Nanobody design against an Imm30 family immunity protein

The surface covered by this nanobody is a largely helical patch, with an adjoining loop, on an Imm30 family immunity protein from Nostoc sp. All structures and binding effects here are computed, with nothing measured experimentally.

Target: MNQNNLLAILRQNRLMQTQQQVTDFENALAEIANNPEQQNLSAYHLILDGQCQQPEVMFSLIDFLESFDIEEQIAAFIKVVPQLMINAPEWTKIIHDRILNDDSAFM

Starting binder: EVQLQASGGGLVQAGGSLRLSCAASRSLLEVLIEGWYRQAPGKQRELVASIILNAVRIYPDSVKGRFAISRDNAENTVYLQMNSLKPEDTAVYYCNTLGRRYRRFWGQGTQVTVSS

Predicted structure:
Amino acid sequence: MNQNNLLAILRQNRLMQTQQQVTDFENALAEIANNPEQQNLSAYHLILDGQCQQPEVMFSLIDFLESFDIEEQIAAFIKVVPQLMINAPEWTKIIHDRILNDDSAFM
Amino acid sequence: EVQLQASGGGLVQAGGSLRLSCAASRSLLEVLIEGWYRQAPGKQRELVASIILNAVRIYPDSVKGRFAISRDNAENTVYLQMNSLKPEDTAVYYCNTLGRRYRRFWGQGTQVTVSS
């Protein structure tokens, strides 16, 4: 399944108001994680949603974002921070804080 | 190597205000995130304000609405305006800069003491 279809599944199911939404989100995320595309890293960040009812599952998306090289993650995050502060301000603060507290990314 | 110097601390009564300044020893290119941190005795250093690409500002709930971060590009200086200060704000305040190559620059801190 191509990345645009997988991203659409994530967007459609990210509120996680039903078990089916959780299952569909988790399956799409697992498929993306098997074949990640660096050029989509900003788009992956934009899936985050502050209205999500299952924060543990949404945190799996954060873990996936952090699986990229830290320089690539920061660059992609910075590009979309303004939109993320509208759609997912609390998740954005979490990512921001984890970036700033990661001393291993600095010599 | 770049040096960051925080200044503007002092003793102030509760409810008062202070404005901290952070100056770099030379112009910084490709700055991505600038932040203010504080550390009270016996506590971990904590972020109190951040500005991303001179646009998006982030604050923890403990200071939101009371603290404001800003940048003067002409002076290459970052400010922290602290209003409605409380004794709990007593700490050494530090500024920090994250650049594109993940280089974090720490400076000496400035003491802020808020008396009741």

Numbering runs sequentially along each chain, not by an antibody scheme. Each variant is compared with the incumbent, the best design so far. The first incumbent is the starting binder, which cannot be placed reliably on the target.

What do S50A in CDR2 and L98T and R104H in CDR3 do together? Predicted binding is weaker. Neither design has a dependable pose, so contacts cannot explain the decline.

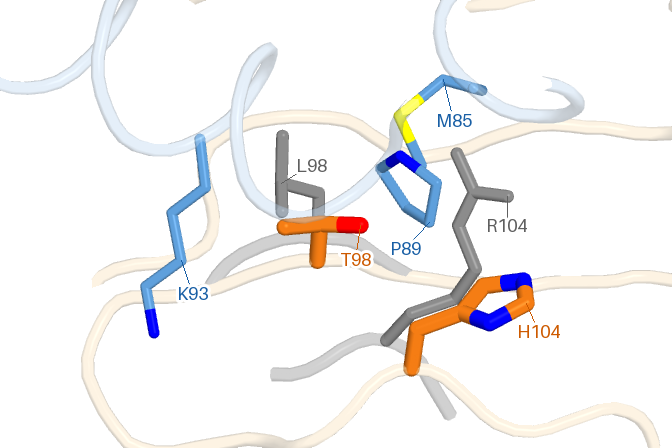
R104H and L98T near target Met85, Pro89 and Lys93, with the old binder laid onto the new pose, old side chains gray, new ones orange and target residues blue. Here and below, any dashes link polar atoms that lie close in one sampled model; the text follows the consensus of the predictions, so the two can differ.

How does L53I in CDR2 fare with Y102V in CDR3? Predicted binding is about the same. The variant can be placed, with binder Ile53 against target Ile78 and binder Val102 against target Glu71, but the incumbent stays.

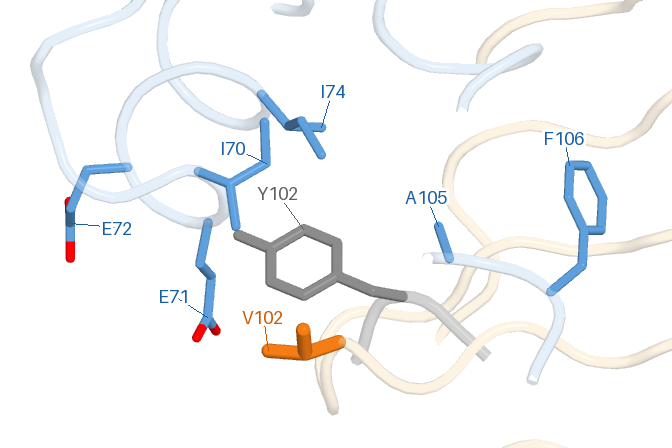
Y102V near target Ile70, Glu71, Glu72, Ile74 and Phe106.

What follows from R103S in CDR3? There is little change in predicted binding. The serine finds no lasting partner on the target, and the replacement is dropped.

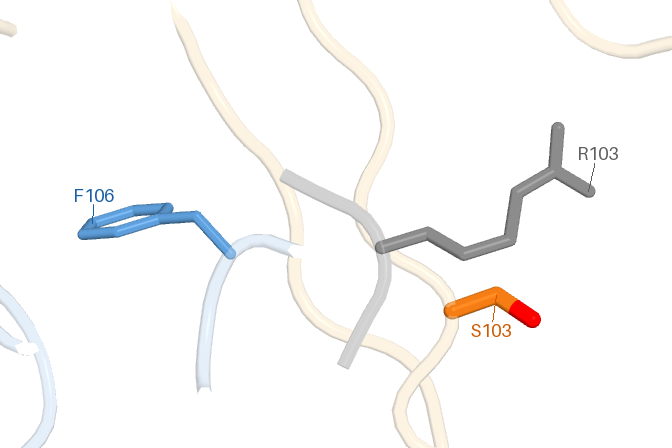
R103S near target Phe106.

Does I33L in CDR1 make a difference? It weakens predicted binding. Leucine is as hydrophobic as isoleucine but branches differently; with both poses uncertain, the cause is unclear.

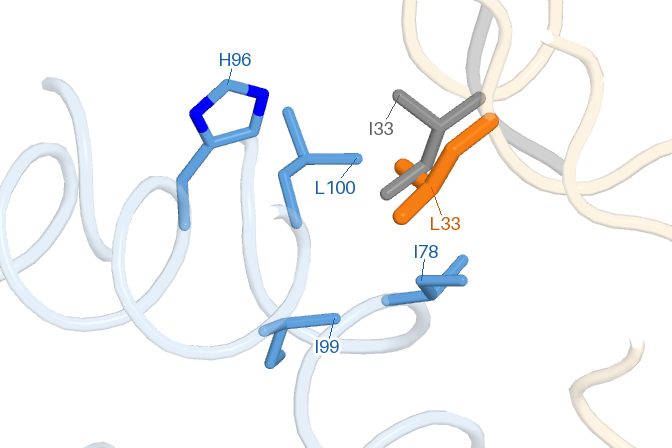
I33L near target Ile78, His96, Ile99 and Leu100.

What about R104L in CDR3? Predicted binding is much stronger, and this variant becomes the incumbent. The binder now has a defined pose, with its Leu104 grazing target Leu100. So light a contact hardly explains the gain, but removing a charge from beside hydrophobic target residues plausibly helps.

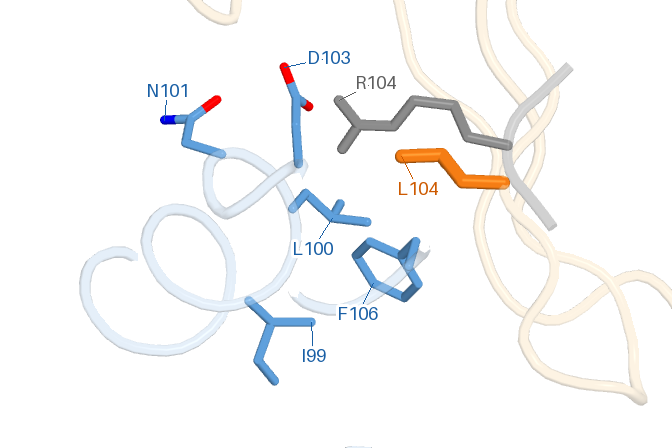
R104L near target Ile99, Leu100, Asn101, Asp103 and Phe106.

What happens with I58L in CDR2? Predicted binding becomes far weaker. Binder Ile58 rests against target Met85, Lys93 and His96, whereas with leucine the whole pose is uncertain. Side-chain shape seems to matter here, at least in this background.

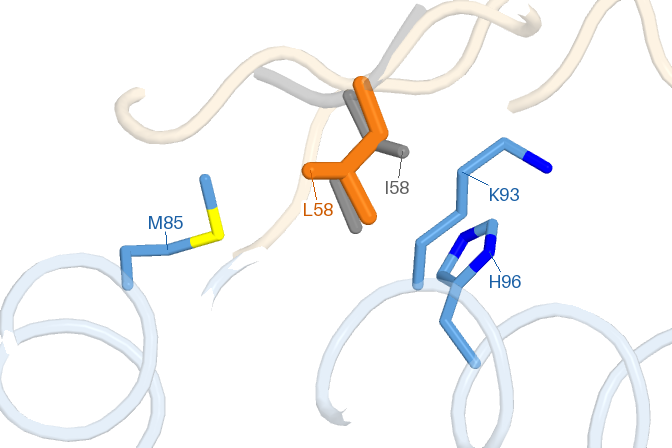
I58L near target Met85, Lys93 and His96.

And if I58L comes with V31S in CDR1 and N54G in CDR2? The variant's predicted binding is weaker than the incumbent's. Binder positions 31 and 54 have no steady contacts before or after. Binder Leu58 keeps target Met85 and His96 but loses Lys93, while binder Val56 leaves target Pro82. Thinner packing may contribute.

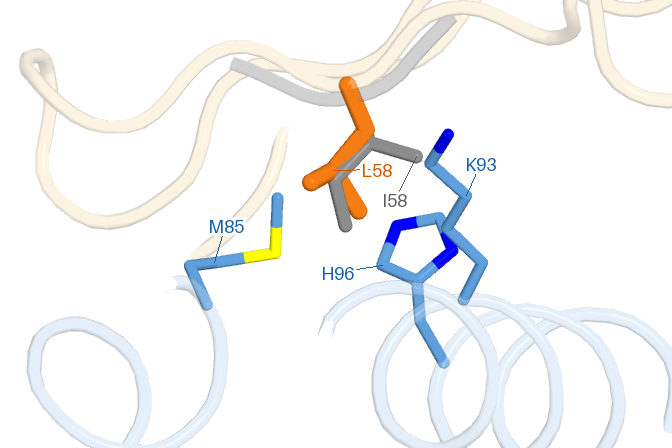
I58L near target Met85, Lys93 and His96.

How do A55E and R57I in CDR2 compare? They give stronger predicted binding and are carried forward. Binder position 55 stays without a partner, and position 57 still only brushes target Met85. The contact changes lie elsewhere: binder Tyr37 and Arg45 gain packing and hydrogen bonds, respectively, with target Asn101, and binder Lys64 no longer sits near the like charge of target Lys93. These shifts may explain the gain.

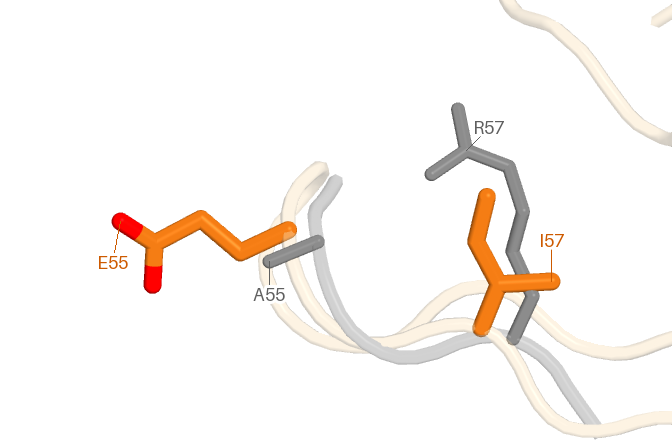
R57I and A55E, with no target residue close enough to draw.

What does E55V do alongside I58L? The pair makes predicted binding much weaker. Binder position 55 still has no steady contact, and Leu58 again gives up target Lys93 while retaining Met85 and His96. That small difference does not account for so large a drop.

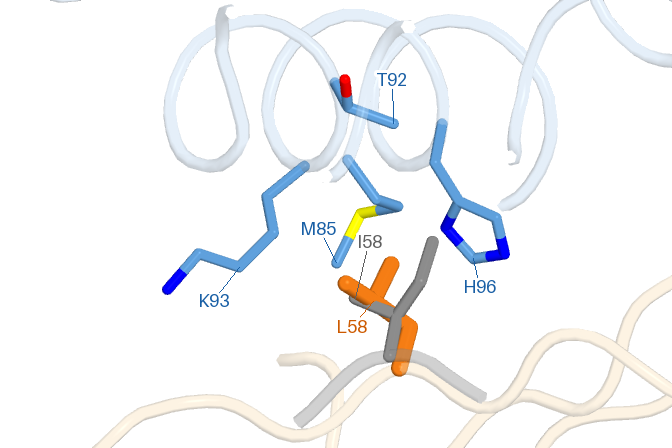
I58L near target Met85, Thr92, Lys93 and His96.

What comes of S50T in CDR2 with Y102R and L104K in CDR3? Far weaker binding is predicted, and the pose becomes unreliable. In the incumbent, binder Ser50 hydrogen-bonds to target His96, binder Tyr102 lies against target Glu71 and Ile74, and binder Leu104 meets target Leu100 and Phe106. Positive charges probably suit those hydrophobic partners poorly, though threonine's extra methyl could also interfere.

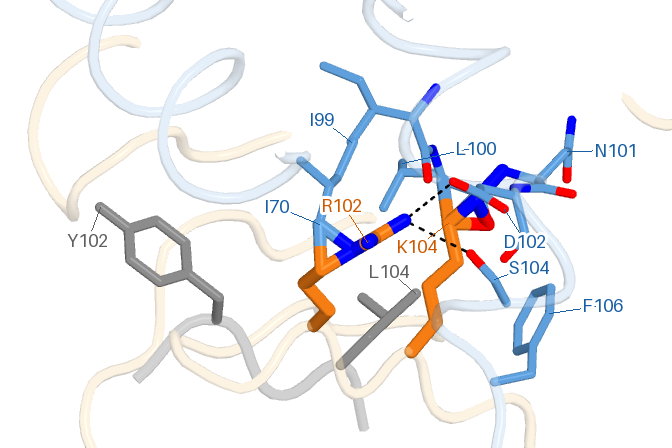
L104K and Y102R near target Ile70, Ile99, Leu100, Asn101 and Phe106.

What is the effect of I33V in CDR1 plus V56L in CDR2? Predicted binding weakens sharply, leaving no trustworthy pose. Binder Ile33 normally contacts target Ile78 and Leu100, and binder Val56 contacts target Val81 and Pro82. Shortening one side chain could leave a gap, and lengthening the other could crowd its neighbors.

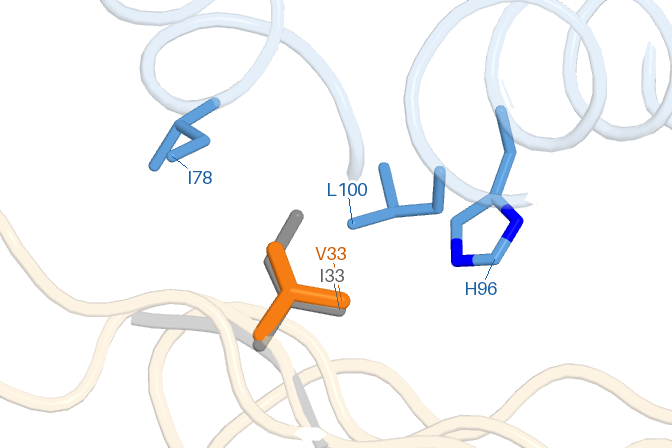
I33V near target Ile78, His96 and Leu100, with the variant laid onto the earlier pose.

Where does L53Q in CDR2 lead, combined with G99L and R101S in CDR3? It leads to stronger predicted binding and a new incumbent. Binder Gln53 touches target Ile78 as leucine did, position 99 has no steady partner either way, and position 101 still skims target Glu71. Binder Ile52 gains contact with target His96, which may help, but no single replacement can be credited.

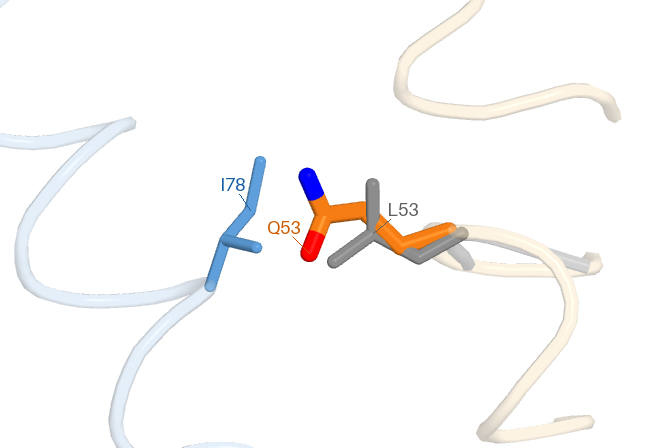
L53Q near target Ile78.

How does the binder respond to L98F and S101N in CDR3? Its predicted binding is much weaker. Binder Phe98 keeps leucine's target partners, Ile74 and Leu100, and adds Ile99 and Phe106, while position 101 loses its light touch on target Glu71. Binder Ile33 gains target His96, but binder Tyr37 and Arg45 lose target Asn101. The larger ring may gain local contacts by nudging the framework away.

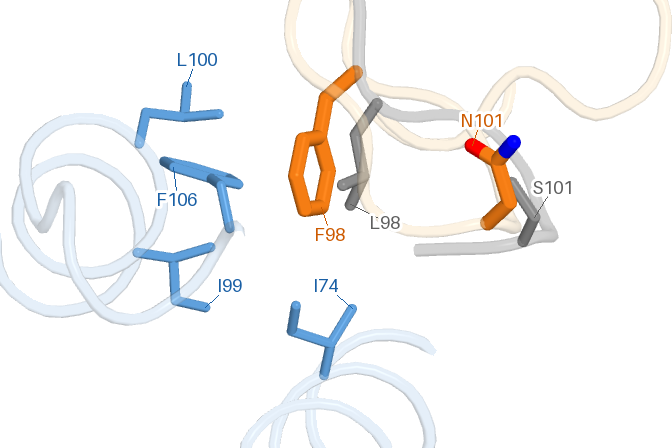
L98F and S101N near target Ile74, Ile99, Leu100 and Phe106.

What if CDR3 takes Y102T and L104N? The prediction is much weaker binding. Binder Thr102 keeps target Glu71 but loses Ile74, and binder Asn104 only grazes target Leu100 and Met107, where leucine sat against Leu100. Binder Ile33 gains target His96, but binder Ile52 loses target Ile78, and the framework's hold on target Asn101 loosens. These polar replacements probably cover the hydrophobic surface less well.

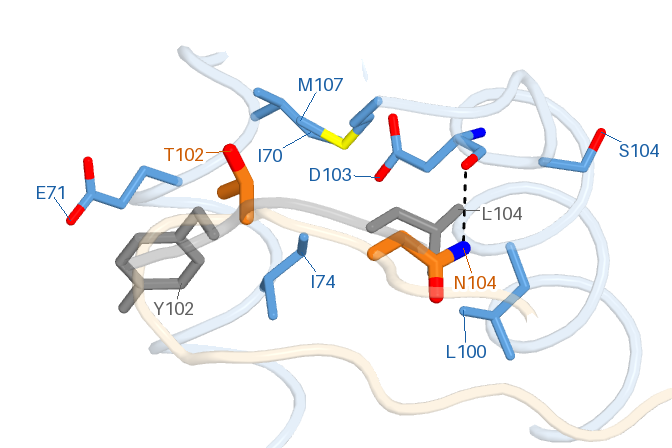
Y102T and L104N near target Glu71, Ile74, Leu100 and Met107.

What results from L32F in CDR1 with S50H in CDR2? Predicted binding is far weaker, and placement becomes uncertain. Binder Leu32 ordinarily leans on target Ile78, while binder Ser50 nestles against target His96 and hydrogen-bonds to it. Either new ring might be too bulky.

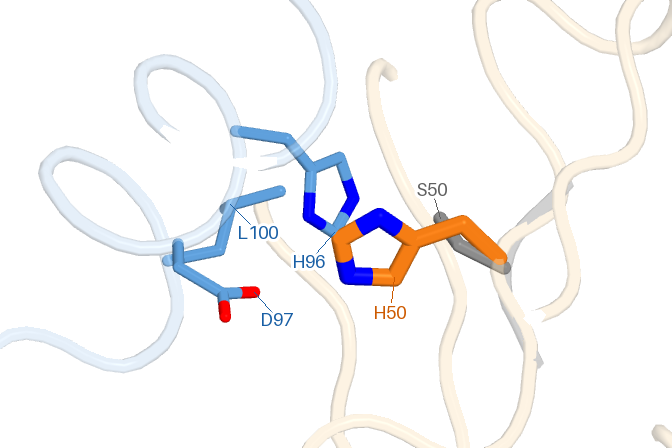
S50H near target His96, Asp97 and Leu100, with the variant laid onto the earlier pose.

How does E34Q in CDR1 fare with I58L? Predicted binding is stronger, and both replacements are kept. Binder position 34 has no steady contact in either form. Binder Leu58 once more retains target Met85 and His96 without Lys93, and binder Ile52 loses target Ile78, so contacts do not explain the gain. Removing glutamate's charge may help, but E34Q is not tested alone, and the background differs from that of the earlier I58L variants.

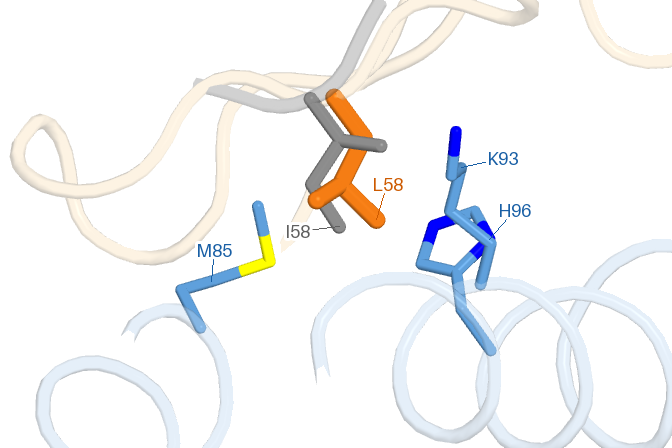
I58L near target Met85, Lys93 and His96.

What does Y59A in CDR2 bring? Weaker predicted binding, so the incumbent stays. Binder Tyr59 only brushes target Lys93, whereas Ala59 forms a backbone hydrogen bond to it, and binder Leu104 gains contact with target Leu100. These gains do not explain the outcome; perhaps the tyrosine supports the binder's own structure.

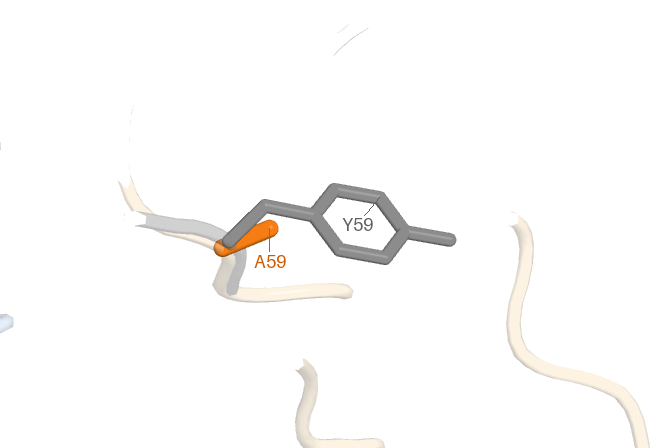
Y59A, with no target residue close enough to draw.

The best design overall carries E34Q, L53Q, A55E, R57I, I58L, G99L, R101S and R104L. Its predicted binding is much stronger than the starting binder's, and its interface is modelled with confidence.

Final binder: EVQLQASGGGLVQAGGSLRLSCAASRSLLEVLIQGWYRQAPGKQRELVASIIQNEVILYPDSVKGRFAISRDNAENTVYLQMNSLKPEDTAVYYCNTLLRSYRLFWGQGTQVTVSS

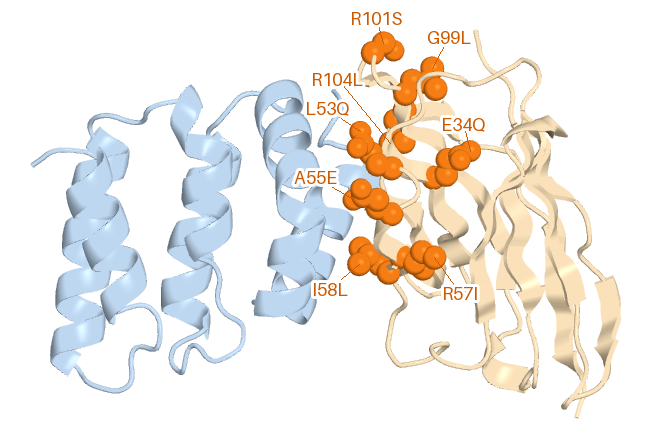
The whole final complex, with the target pale blue, the binder pale orange and side chains that differ from the start as orange spheres.

For this target, the predictions favor hydrophobic cover of Ile74, Ile78, Leu100 and Phe106, supplied by binder Leu32, Ile33, Leu98, Tyr102 and Leu104. The clearest single lesson is leucine rather than arginine at binder position 104. Binder Ile52, Val56 and Leu58 extend aliphatic cover across target Phe77, Val81, Pro82, Met85 and His96, although leucine at 58 is favored in only one combination.

Polar contacts complete the modelled interface. The small binder Ser50 hydrogen-bonds to target His96, and binder Tyr37 and Arg45 hold target Asn101. Salt bridges join binder Arg45 to target Asp103 and binder Asp61 to target Lys93.

The predictions favor keeping binder Ile33 and Tyr59 and avoiding charged or polar side chains at 104. More tentatively, since these replacements come in groups, they argue against extra bulk at binder positions 32, 50, 56 and 98.